Scientist: The target is a glutaredoxin domain-containing protein from Selaginella moellendorffii: MEIDLLQHCPKRCPPDGENKAVLYSTSLRGIRKTFEDCNTVRNILHSTNVELDERDVSMDSQFRQELKDLMDKPVPVPRLFIKGRYIGGAEEVVAAHESGALARMLHGLPHGNLSKDCDGCGGVRFIPCTDCSGSCKSVGADGGVVKCPECNENGLVRCPICS

The starting design is an 89-residue minibinder: GFFNNFGFPEIKFENEEDMYLHMEDVANIYLRRRFYRELLEGKISKETIKEITDRMAKELVEEFKKDPEKFNEKIFMRVYRKAYREVMQ

Computed backbone of the complex, before any changes:
């Protein structure tokens, strides 16, 4: 019988996050504290061998909007959600890890392959959209130019190999 | 848009090293997207992408320092085209 440590965490479920560990993070290095915090959390989660849905807010503005909606305000990354519950930022994740609570919260989630050296995307986790070739534009039914329906504002889609 | 995801123009850097690393990341993301197929087909090497990235990062730092509030995609694209020409000549 699983101990329900999550019932004390706020119900805040990322889109499609009901049976996942979802991490909002950044891969950018310009804000050192934020980058270091994201790496700390990422390394902790890698050590658990649990499949991680990492949503890089620097690669897709939808992820930043998702996080704002989840928290009802803009918040910095990293932010971790498990099985539709809000766990916290870097300090909270470290504390949960050190106490053993994190492993229990993750119990039952699928194991993942967290390879950092994906040959399909070079580790970026996104590739250019094949429909618009990164232009973000497509031809609509009337022959006019419309926003490409297949990709994000950067002309990217998640890498099909490592996502 | 594109630049808002990277924190421009509001982003503040503690030092020039952090600024350089940020510009390097932004340039690398752009170049990997721009030359994705060429990289897969072997028409451009990872080493060449790195050289363009490094040149871009240096110049992007200088452009940002001139006027962070006016740092935009037009400036970025000008820096990219210059670095590309210099490396591919």
């Amino acid at each position: 019988m699983e101990i329900d440590l999550l019932q004390h965490c706020p119900k805040r479920c990322p889109p499609d996050g009901e049976n996942k560990a979802v991490l909002y993070s950044t891969s950018l290095r310009g804000i050192r504290k934020t980058f270091e915090d994201c790496n700390t959390v990422r390394n902790i989660l890698h050590s658990t061998n649990v499949e991680l849905d990492e949503r890089d807010v620097s690669m897709d503005s939808q992820f930043r909007q998702e996080l704002k909606d989840l928290m009802d305000k803009p918040v910095p990354v990293p932010r971790l959600f498990i099985k539709g519950r809000y766990i916290g930022g870097a300090e909270e994740v470290v504390a949960a890890h050190e106490s053993g609570a994190l492993a229990r919260m993750l119990h039952g989630l699928p194991h993942g392959n967290l390879s950092k050296d994906c040959d399909g995307c070079g580790g970026v986790r996104f590739i250019p959209c094949t429909d618009c070739s990164g232009s973000c534009k497509s031809v609509g039914a009337d022959g006019g130019v419309v926003k490409c329906p297949e990709c994000n504002e950067n002309g990217l889609v998640r890498c099909p190999i490592c996502s | 848009g594109f630049f808002n995801n990277f924190g421009f123009p509001e982003i503040k850097f503690e030092n020039e090293e952090d600024m350089y690393l940020h510009m390097e990341d932004v340039a690398n993301i752009y170049l990997r997207r721009r030359f994705y197929r060429e990289l897969l087909e072997g028409k451009i090497s990872k080493e060449t992408i790195k050289e363009i990235t490094d040149r871009m990062a240096k110049e992007l730092v200088e452009e940002f320092k001139k006027d962070p509030e006016k740092f935009n995609e037009k400036i970025f694209m000008r820096v990219y085209r210059k670095a590309y020409r210099e490396v591919m000549q």

How does it sit?

Colleague: Its first helix lays F2, N5 and F6 against a patch that includes target L28, S58, E153 and N154. A loop brings I11 and F13 to target I31 and G30. The second helix offers acidic residues to target R29 and R32, then runs past target M59 to I127, P128 and L156. All structures and effects on binding here are computed predictions, not measurements.

Scientist: The first candidate combines N15D and R33I. Binder loop residue N15 grazes target R32, while R33, in the second helix, touches target P128 and L156 and hydrogen-bonds to the N154 backbone. Do these mutations leave binding intact?

Colleague: Yes, and they improve predicted binding, so this becomes the parent sequence. D15 forms a salt bridge with target R32, and I33 keeps the P128 and L156 contacts without the hydrogen bond. Either the charge pairing or the nonpolar match could be responsible.

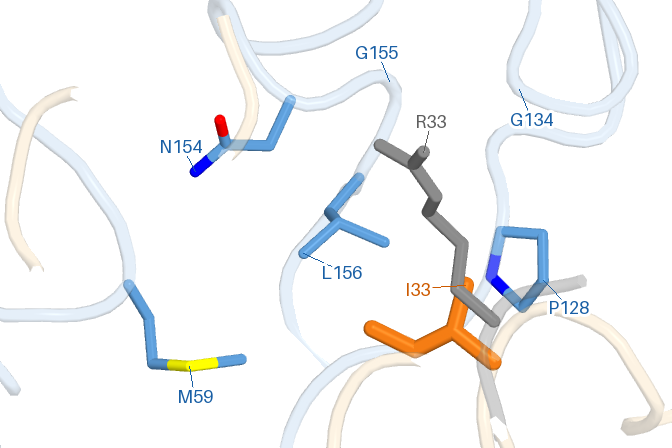
R33I near target P128, N154 and L156, with the old side chain gray, the new one orange and target residues blue. Throughout, dashed lines are the polar contacts of just the one model drawn; the text goes by what most predictions agree on, which may be fewer bonds.

Scientist: Binder N5, in the first helix, touches target S58 and hydrogen-bonds to E153. Does N5Q give better affinity than the parent sequence has?

Colleague: No, poorer predicted affinity. Glutamine reaches target M59 and hydrogen-bonds to N154 and the S58 backbone, but gives up E153. The shorter amide probably fits this polar patch better.

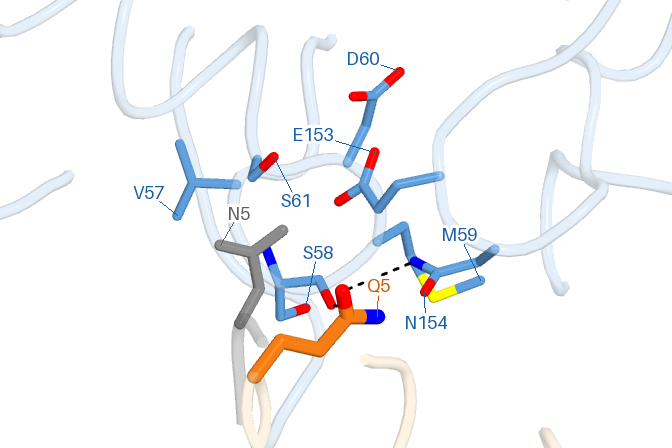
N5Q beside target S58, M59, E153 and N154.

Scientist: If we introduce D15E, lengthening the loop acid that pairs with target R32, should we expect improvement?

Colleague: No, expect no meaningful change, and D15 stays. Glutamate only brushes the arginine, which suggests this salt bridge contributes little.

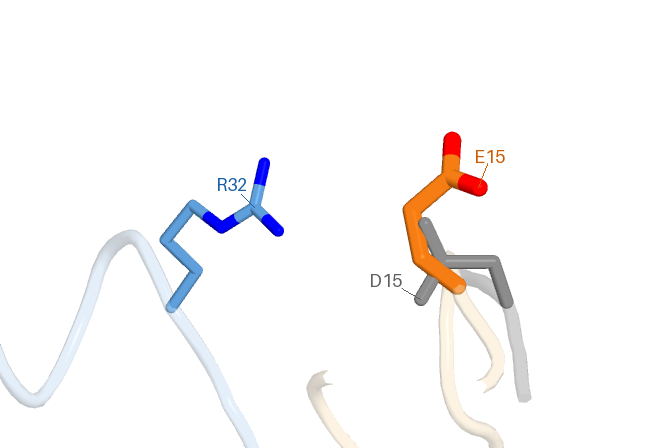
D15E beside target R32.

Scientist: Binder F2 hydrogen-bonds through its backbone to target N154, and D18, in the second helix, forms a salt bridge with target R32. Does F2Y with D18Q leave binding intact?

Colleague: No, predicted binding is badly impaired. Y2 keeps the backbone bond, and Q18 still touches the arginine without pairing charges. The cost could come from the added hydroxyl, the acid-to-amide swap or both.

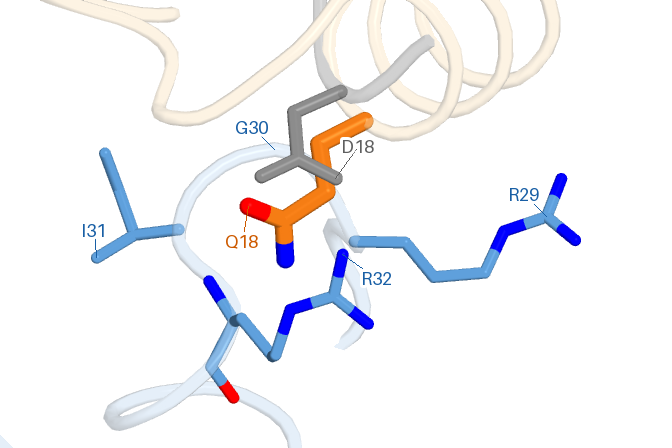
D18Q near target R29, G30, I31 and R32.

Scientist: In the binder loop, I11 rests against target I31. Does I11L give better affinity?

Colleague: No, the modelled affinity is poorer. Leucine still meets target I31, while binder N5 loses its contact with target S58. Different branching may shift how the binder sits, though the local contact doesn't explain the decline.

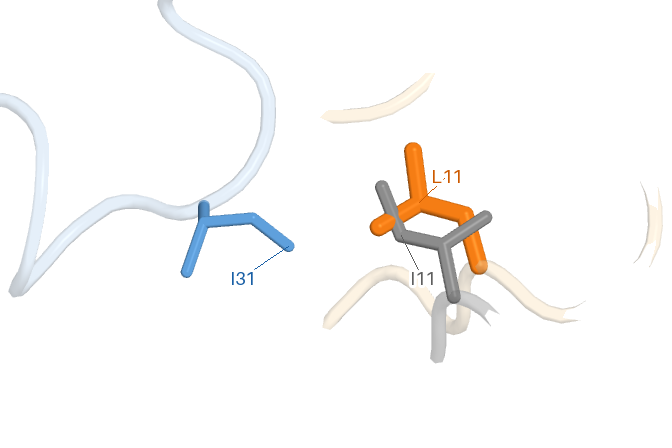
I11L beside target I31.

Scientist: Binder Y36, in the second helix, lies against target I127 and P128. Should we expect Y36K to improve things?

Colleague: No, expect a large decline. Lysine keeps target I127 and hydrogen-bonds to the G120 backbone, but leaves P128. Binder H22 also loses its bond to target G30, and binder R32 its contact with target V124. A broad ring probably covers this nonpolar patch better than a flexible, charged chain.

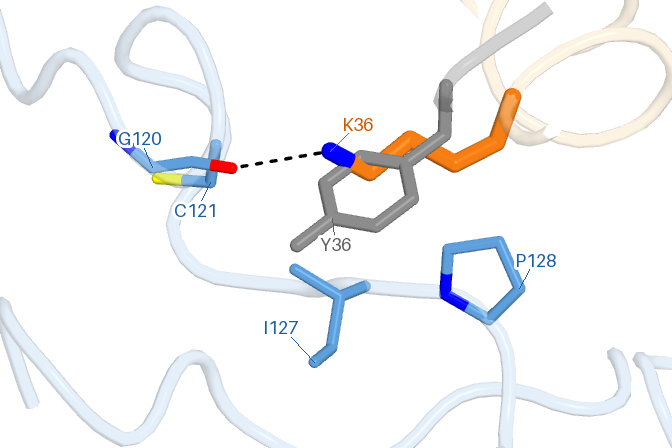
Y36K near target G120, I127 and P128.

Scientist: D18Y puts a ring where the binder's aspartate pairs with target R32. Does it leave binding intact?

Colleague: Yes, and predicted binding improves, so Y18 joins the parent sequence. It lies against both target G30 and R32, although binder positions 15 and 18 both lose their salt bridges. Glycine leaves the backbone accessible and arginine has a flat face, so aromatic packing plausibly outweighs the lost charge pairs.

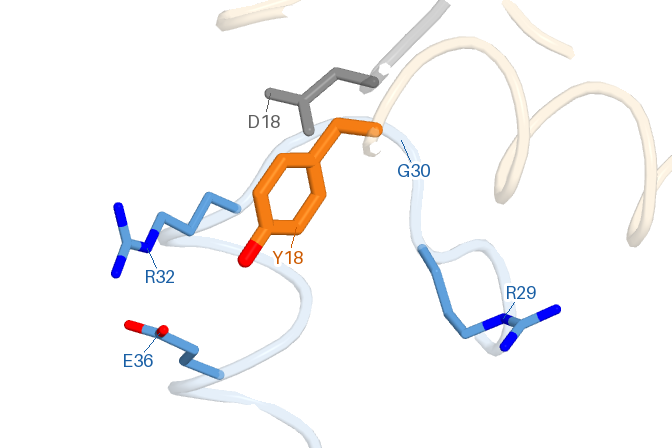
D18Y near target R29, G30, R32 and E36.

Scientist: Binder L21, in the second helix, leans on target R29. Does L21K give better affinity than the parent sequence has?

Colleague: No, about equal predicted affinity, so L21 stays. Lysine keeps the contact and adds a hydrogen bond from its backbone to R29. That bond and its long hydrocarbon stem may offset having two positive charges close together.

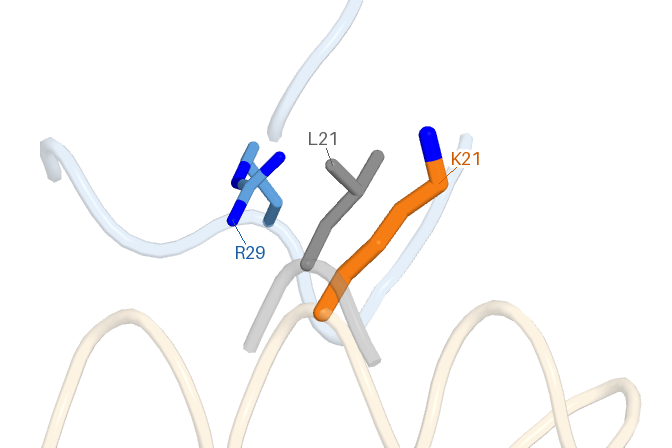
L21K beside target R29.

Scientist: In the same helix, D25 touches target L28 and holds R29 by a salt bridge and a bond to its backbone, while Y36 covers target I127 and P128. With D25E and Y36W together, should we expect improvement?

Colleague: No, expect a steep decline. E25 keeps the salt bridge but loses L28 and the backbone bond. W36 keeps both partners and bonds to the target G120 backbone. Binder E14 and D15 gain contacts with target R32, while binder I11 loses target I31 and binder E24 its bridge to target R29. The larger side chains may unsettle a close fit, but neither can be blamed alone.

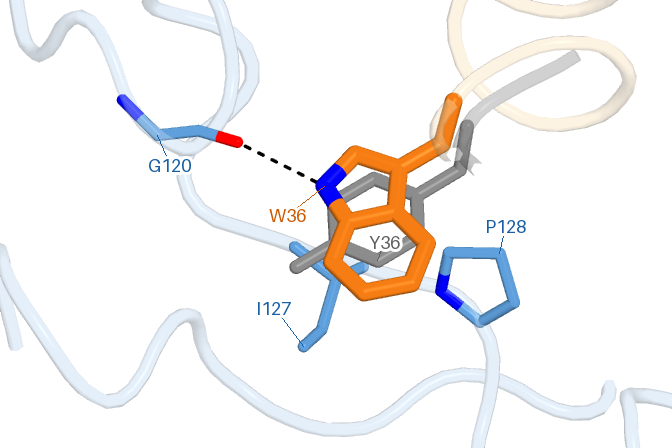
Y36W near target G120, I127 and P128.

Scientist: Binder I33 sits against target P128 and L156. Does I33Q leave binding intact?

Colleague: No, it is predicted to impair binding. Glutamine touches the same residues, but its polar amide is probably a poorer match for proline and leucine.

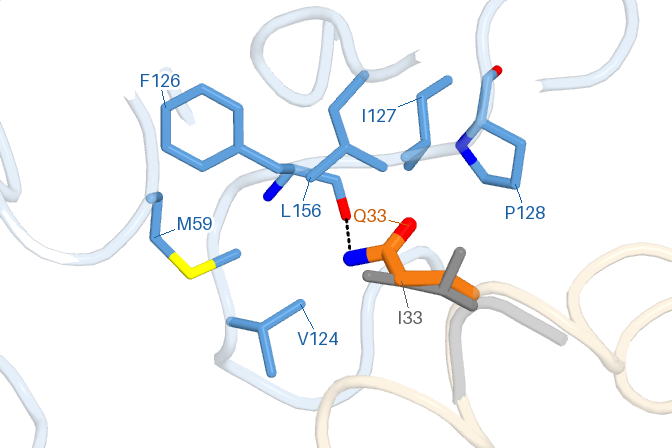
I33Q near target V124, P128 and L156.

Scientist: L21E places an acid where the binder's leucine meets target R29. Does this candidate have better affinity?

Colleague: No, far poorer predicted affinity, despite a new salt bridge to R29. Other contacts rearrange: binder N5 trades target E153 for the S58 backbone, binder I11 slides from target I31 to G30, and binder F13 loses G30. With binder E24 and D25 already at that arginine, another acid may crowd in too much negative charge.

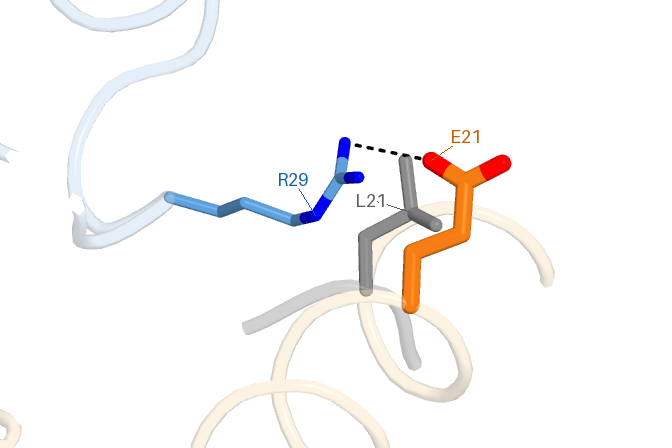
L21E beside target R29.

Scientist: Binder F6, in the first helix, touches target L28. If we introduce F6V, should the binder improve?

Colleague: No, expect no meaningful change, and F6 stays. Valine still reaches target L28, though binder D25 no longer does. A smaller nonpolar side chain seems sufficient here.

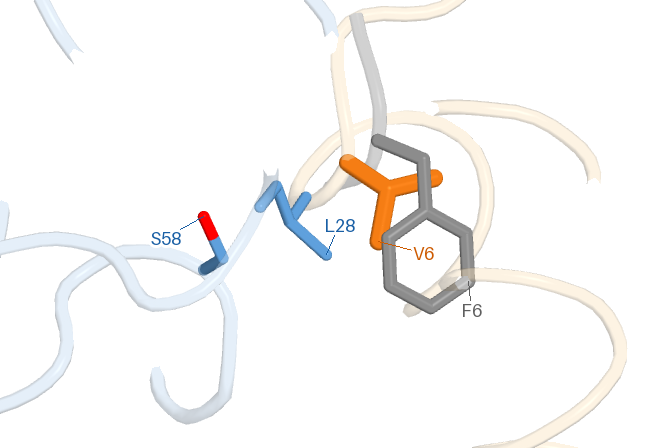
F6V near target L28 and S58.

Scientist: In the parent sequence, loop residue E14 forms a salt bridge with target R32. Does E14P leave binding intact?

Colleague: No, predicted binding is much worse, and the binder can't be placed reliably enough to describe new contacts. Proline removes the charge and restricts the backbone, either of which might disrupt the loop.

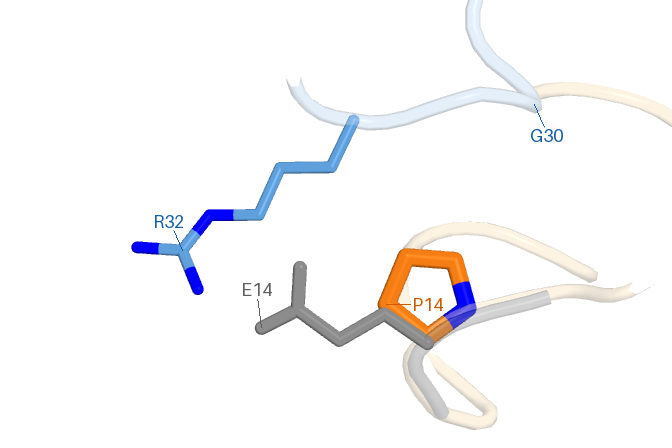
E14P with target G30 and R32.

Scientist: Next door, binder F13 lies on target G30. Does F13L give better affinity?

Colleague: No, much poorer computed affinity. Leucine finds no stable contact with the target, and binder E14 loses its bridge to target R32, although binder F6 picks up target M59. The ring's reach probably helps seat the loop.

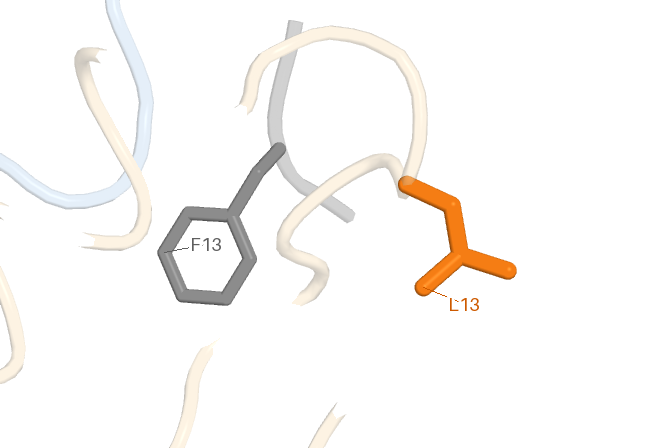
F13L, with the old binder laid onto the new pose and no target residue close enough to draw.

Scientist: In the second helix, binder Y18 covers target G30 and R32, and the binder's own R32 touches target V124. Should we expect improvement from Y18L with R32I?

Colleague: No, expect a decline. I32 keeps target V124, and binder D15 regains its salt bridge, but L18 touches only target R32. Losing G30 fits the idea that a ring helps here, though the mutation at binder position 32 may also contribute.

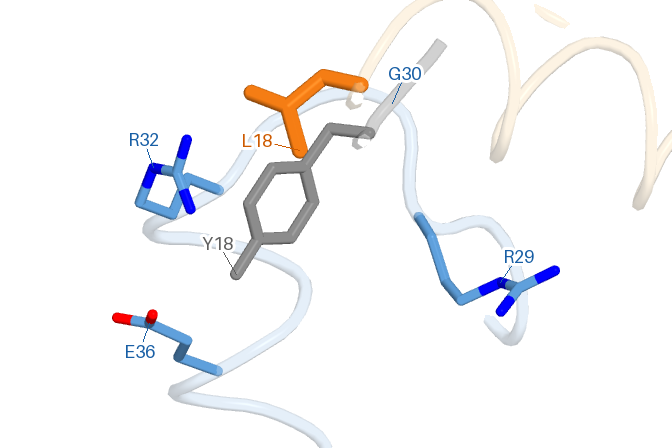
Y18L near target R29, G30, R32 and E36.

Scientist: L21N swaps the binder leucine against target R29 for a small amide. Does it leave binding intact?

Colleague: No, it weakens predicted binding. Asparagine touches R29 and bonds to it through its own backbone. Binder E14 gains contact with target R32, but binder H22 loses its bond to target G30. Since lysine is tolerated and glutamate isn't, this position may prefer a stretch of hydrocarbon without negative charge.

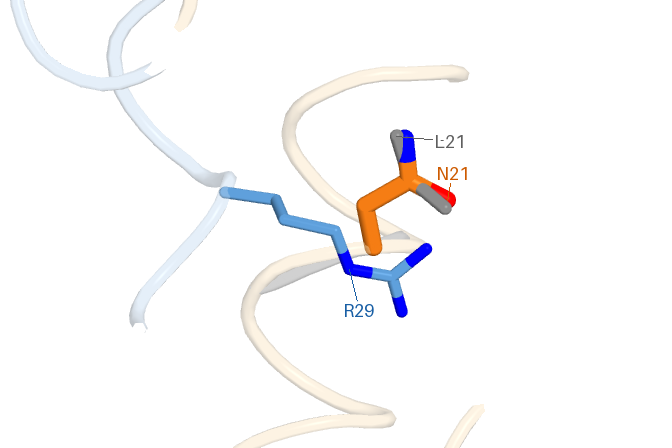
L21N beside target R29.

Scientist: In the first helix, binder F2 touches target N154 and bonds to it through its own backbone. Does F2I give better affinity than the parent sequence has?

Colleague: Yes, better predicted affinity, and I2 is carried forward. It keeps both interactions and adds target M59. Binder N5 gains a bond to the target S58 backbone, while binder F6 leaves target L28. The compact, branched side chain probably fits well against methionine.

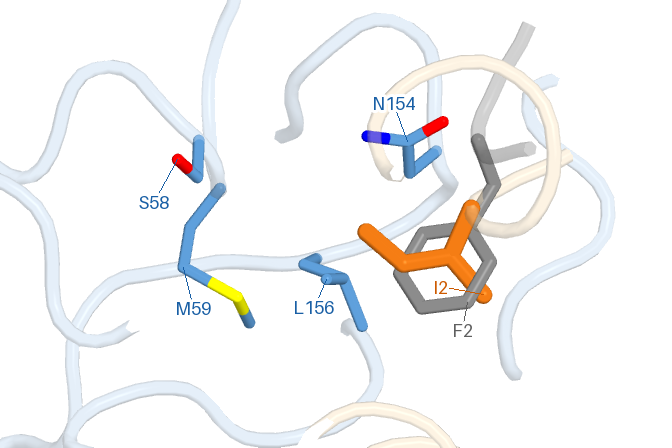
F2I near target S58, M59, N154 and L156.

Scientist: If we introduce I2T, keeping a branched side chain where isoleucine meets target M59 and N154, should we expect improvement?

Colleague: No, expect a decline. Threonine adds a hydrogen bond to target N154 but loses M59. Binder N5 loses its bond to the target S58 backbone, although binder N5, F6 and Y18 gain other interactions. Nonpolar contact with methionine seems worth more than the extra polar bond.

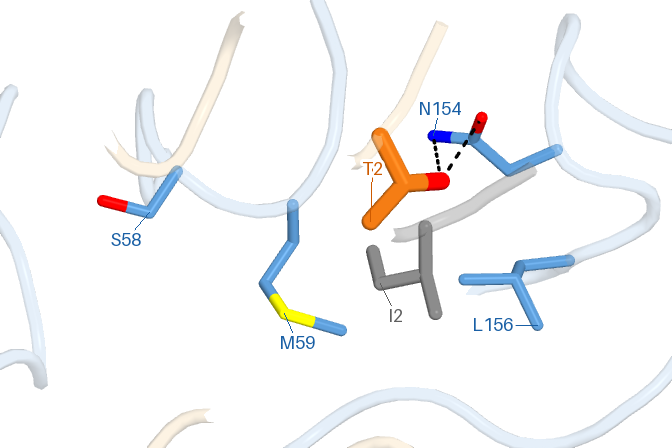
I2T near target S58, M59, N154 and L156.

Scientist: Which design is best overall?

Colleague: The one carrying F2I, N15D, D18Y and R33I. It is predicted to bind far better than the start, with a confidently modelled interface: GIFNNFGFPEIKFEDEEYMYLHMEDVANIYLRIRFYRELLEGKISKETIKEITDRMAKELVEEFKKDPEKFNEKIFMRVYRKAYREVMQ

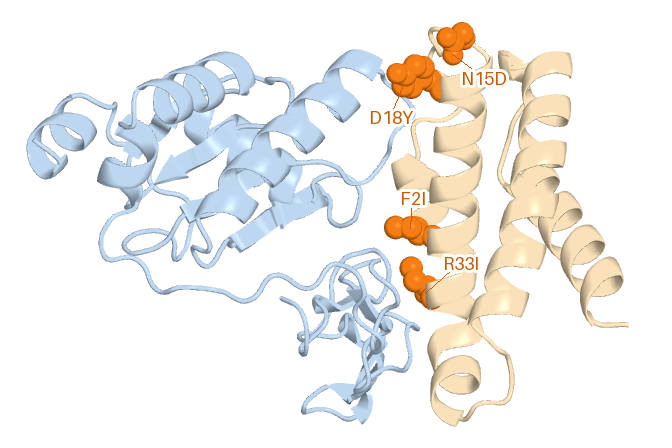
The final complex, with the target pale blue, the binder pale orange and side chains that differ from the start as orange spheres.

Scientist: So what does this target want from a binder?

Colleague: The predictions favor nonpolar and aromatic contact around a polar center. Isoleucine suits binder position 2, against target M59, and position 33, against target L156. Rings suit binder positions 13 and 18, over target G30 and, for 18, R32. Tyrosine also suits position 36, over target I127 and P128.

At the center, they favor keeping binder E24 and D25 paired with target R29, with leucine or lysine at position 21. Binder N5 keeps its short amide for target S58 and E153, I11 its shape against target I31, and E14 its acid by target R32. Binder positions 6 and 15 tolerate the substitutions tried.

They disfavor polar replacements at 2 and 33, glutamate or asparagine at 21, proline at 14, and giving up the rings at 13 or 36. Enlarging 25 and 36 together also fares badly. An added salt bridge or hydrogen bond is no assurance of better predicted binding, especially when existing contacts are lost along the way.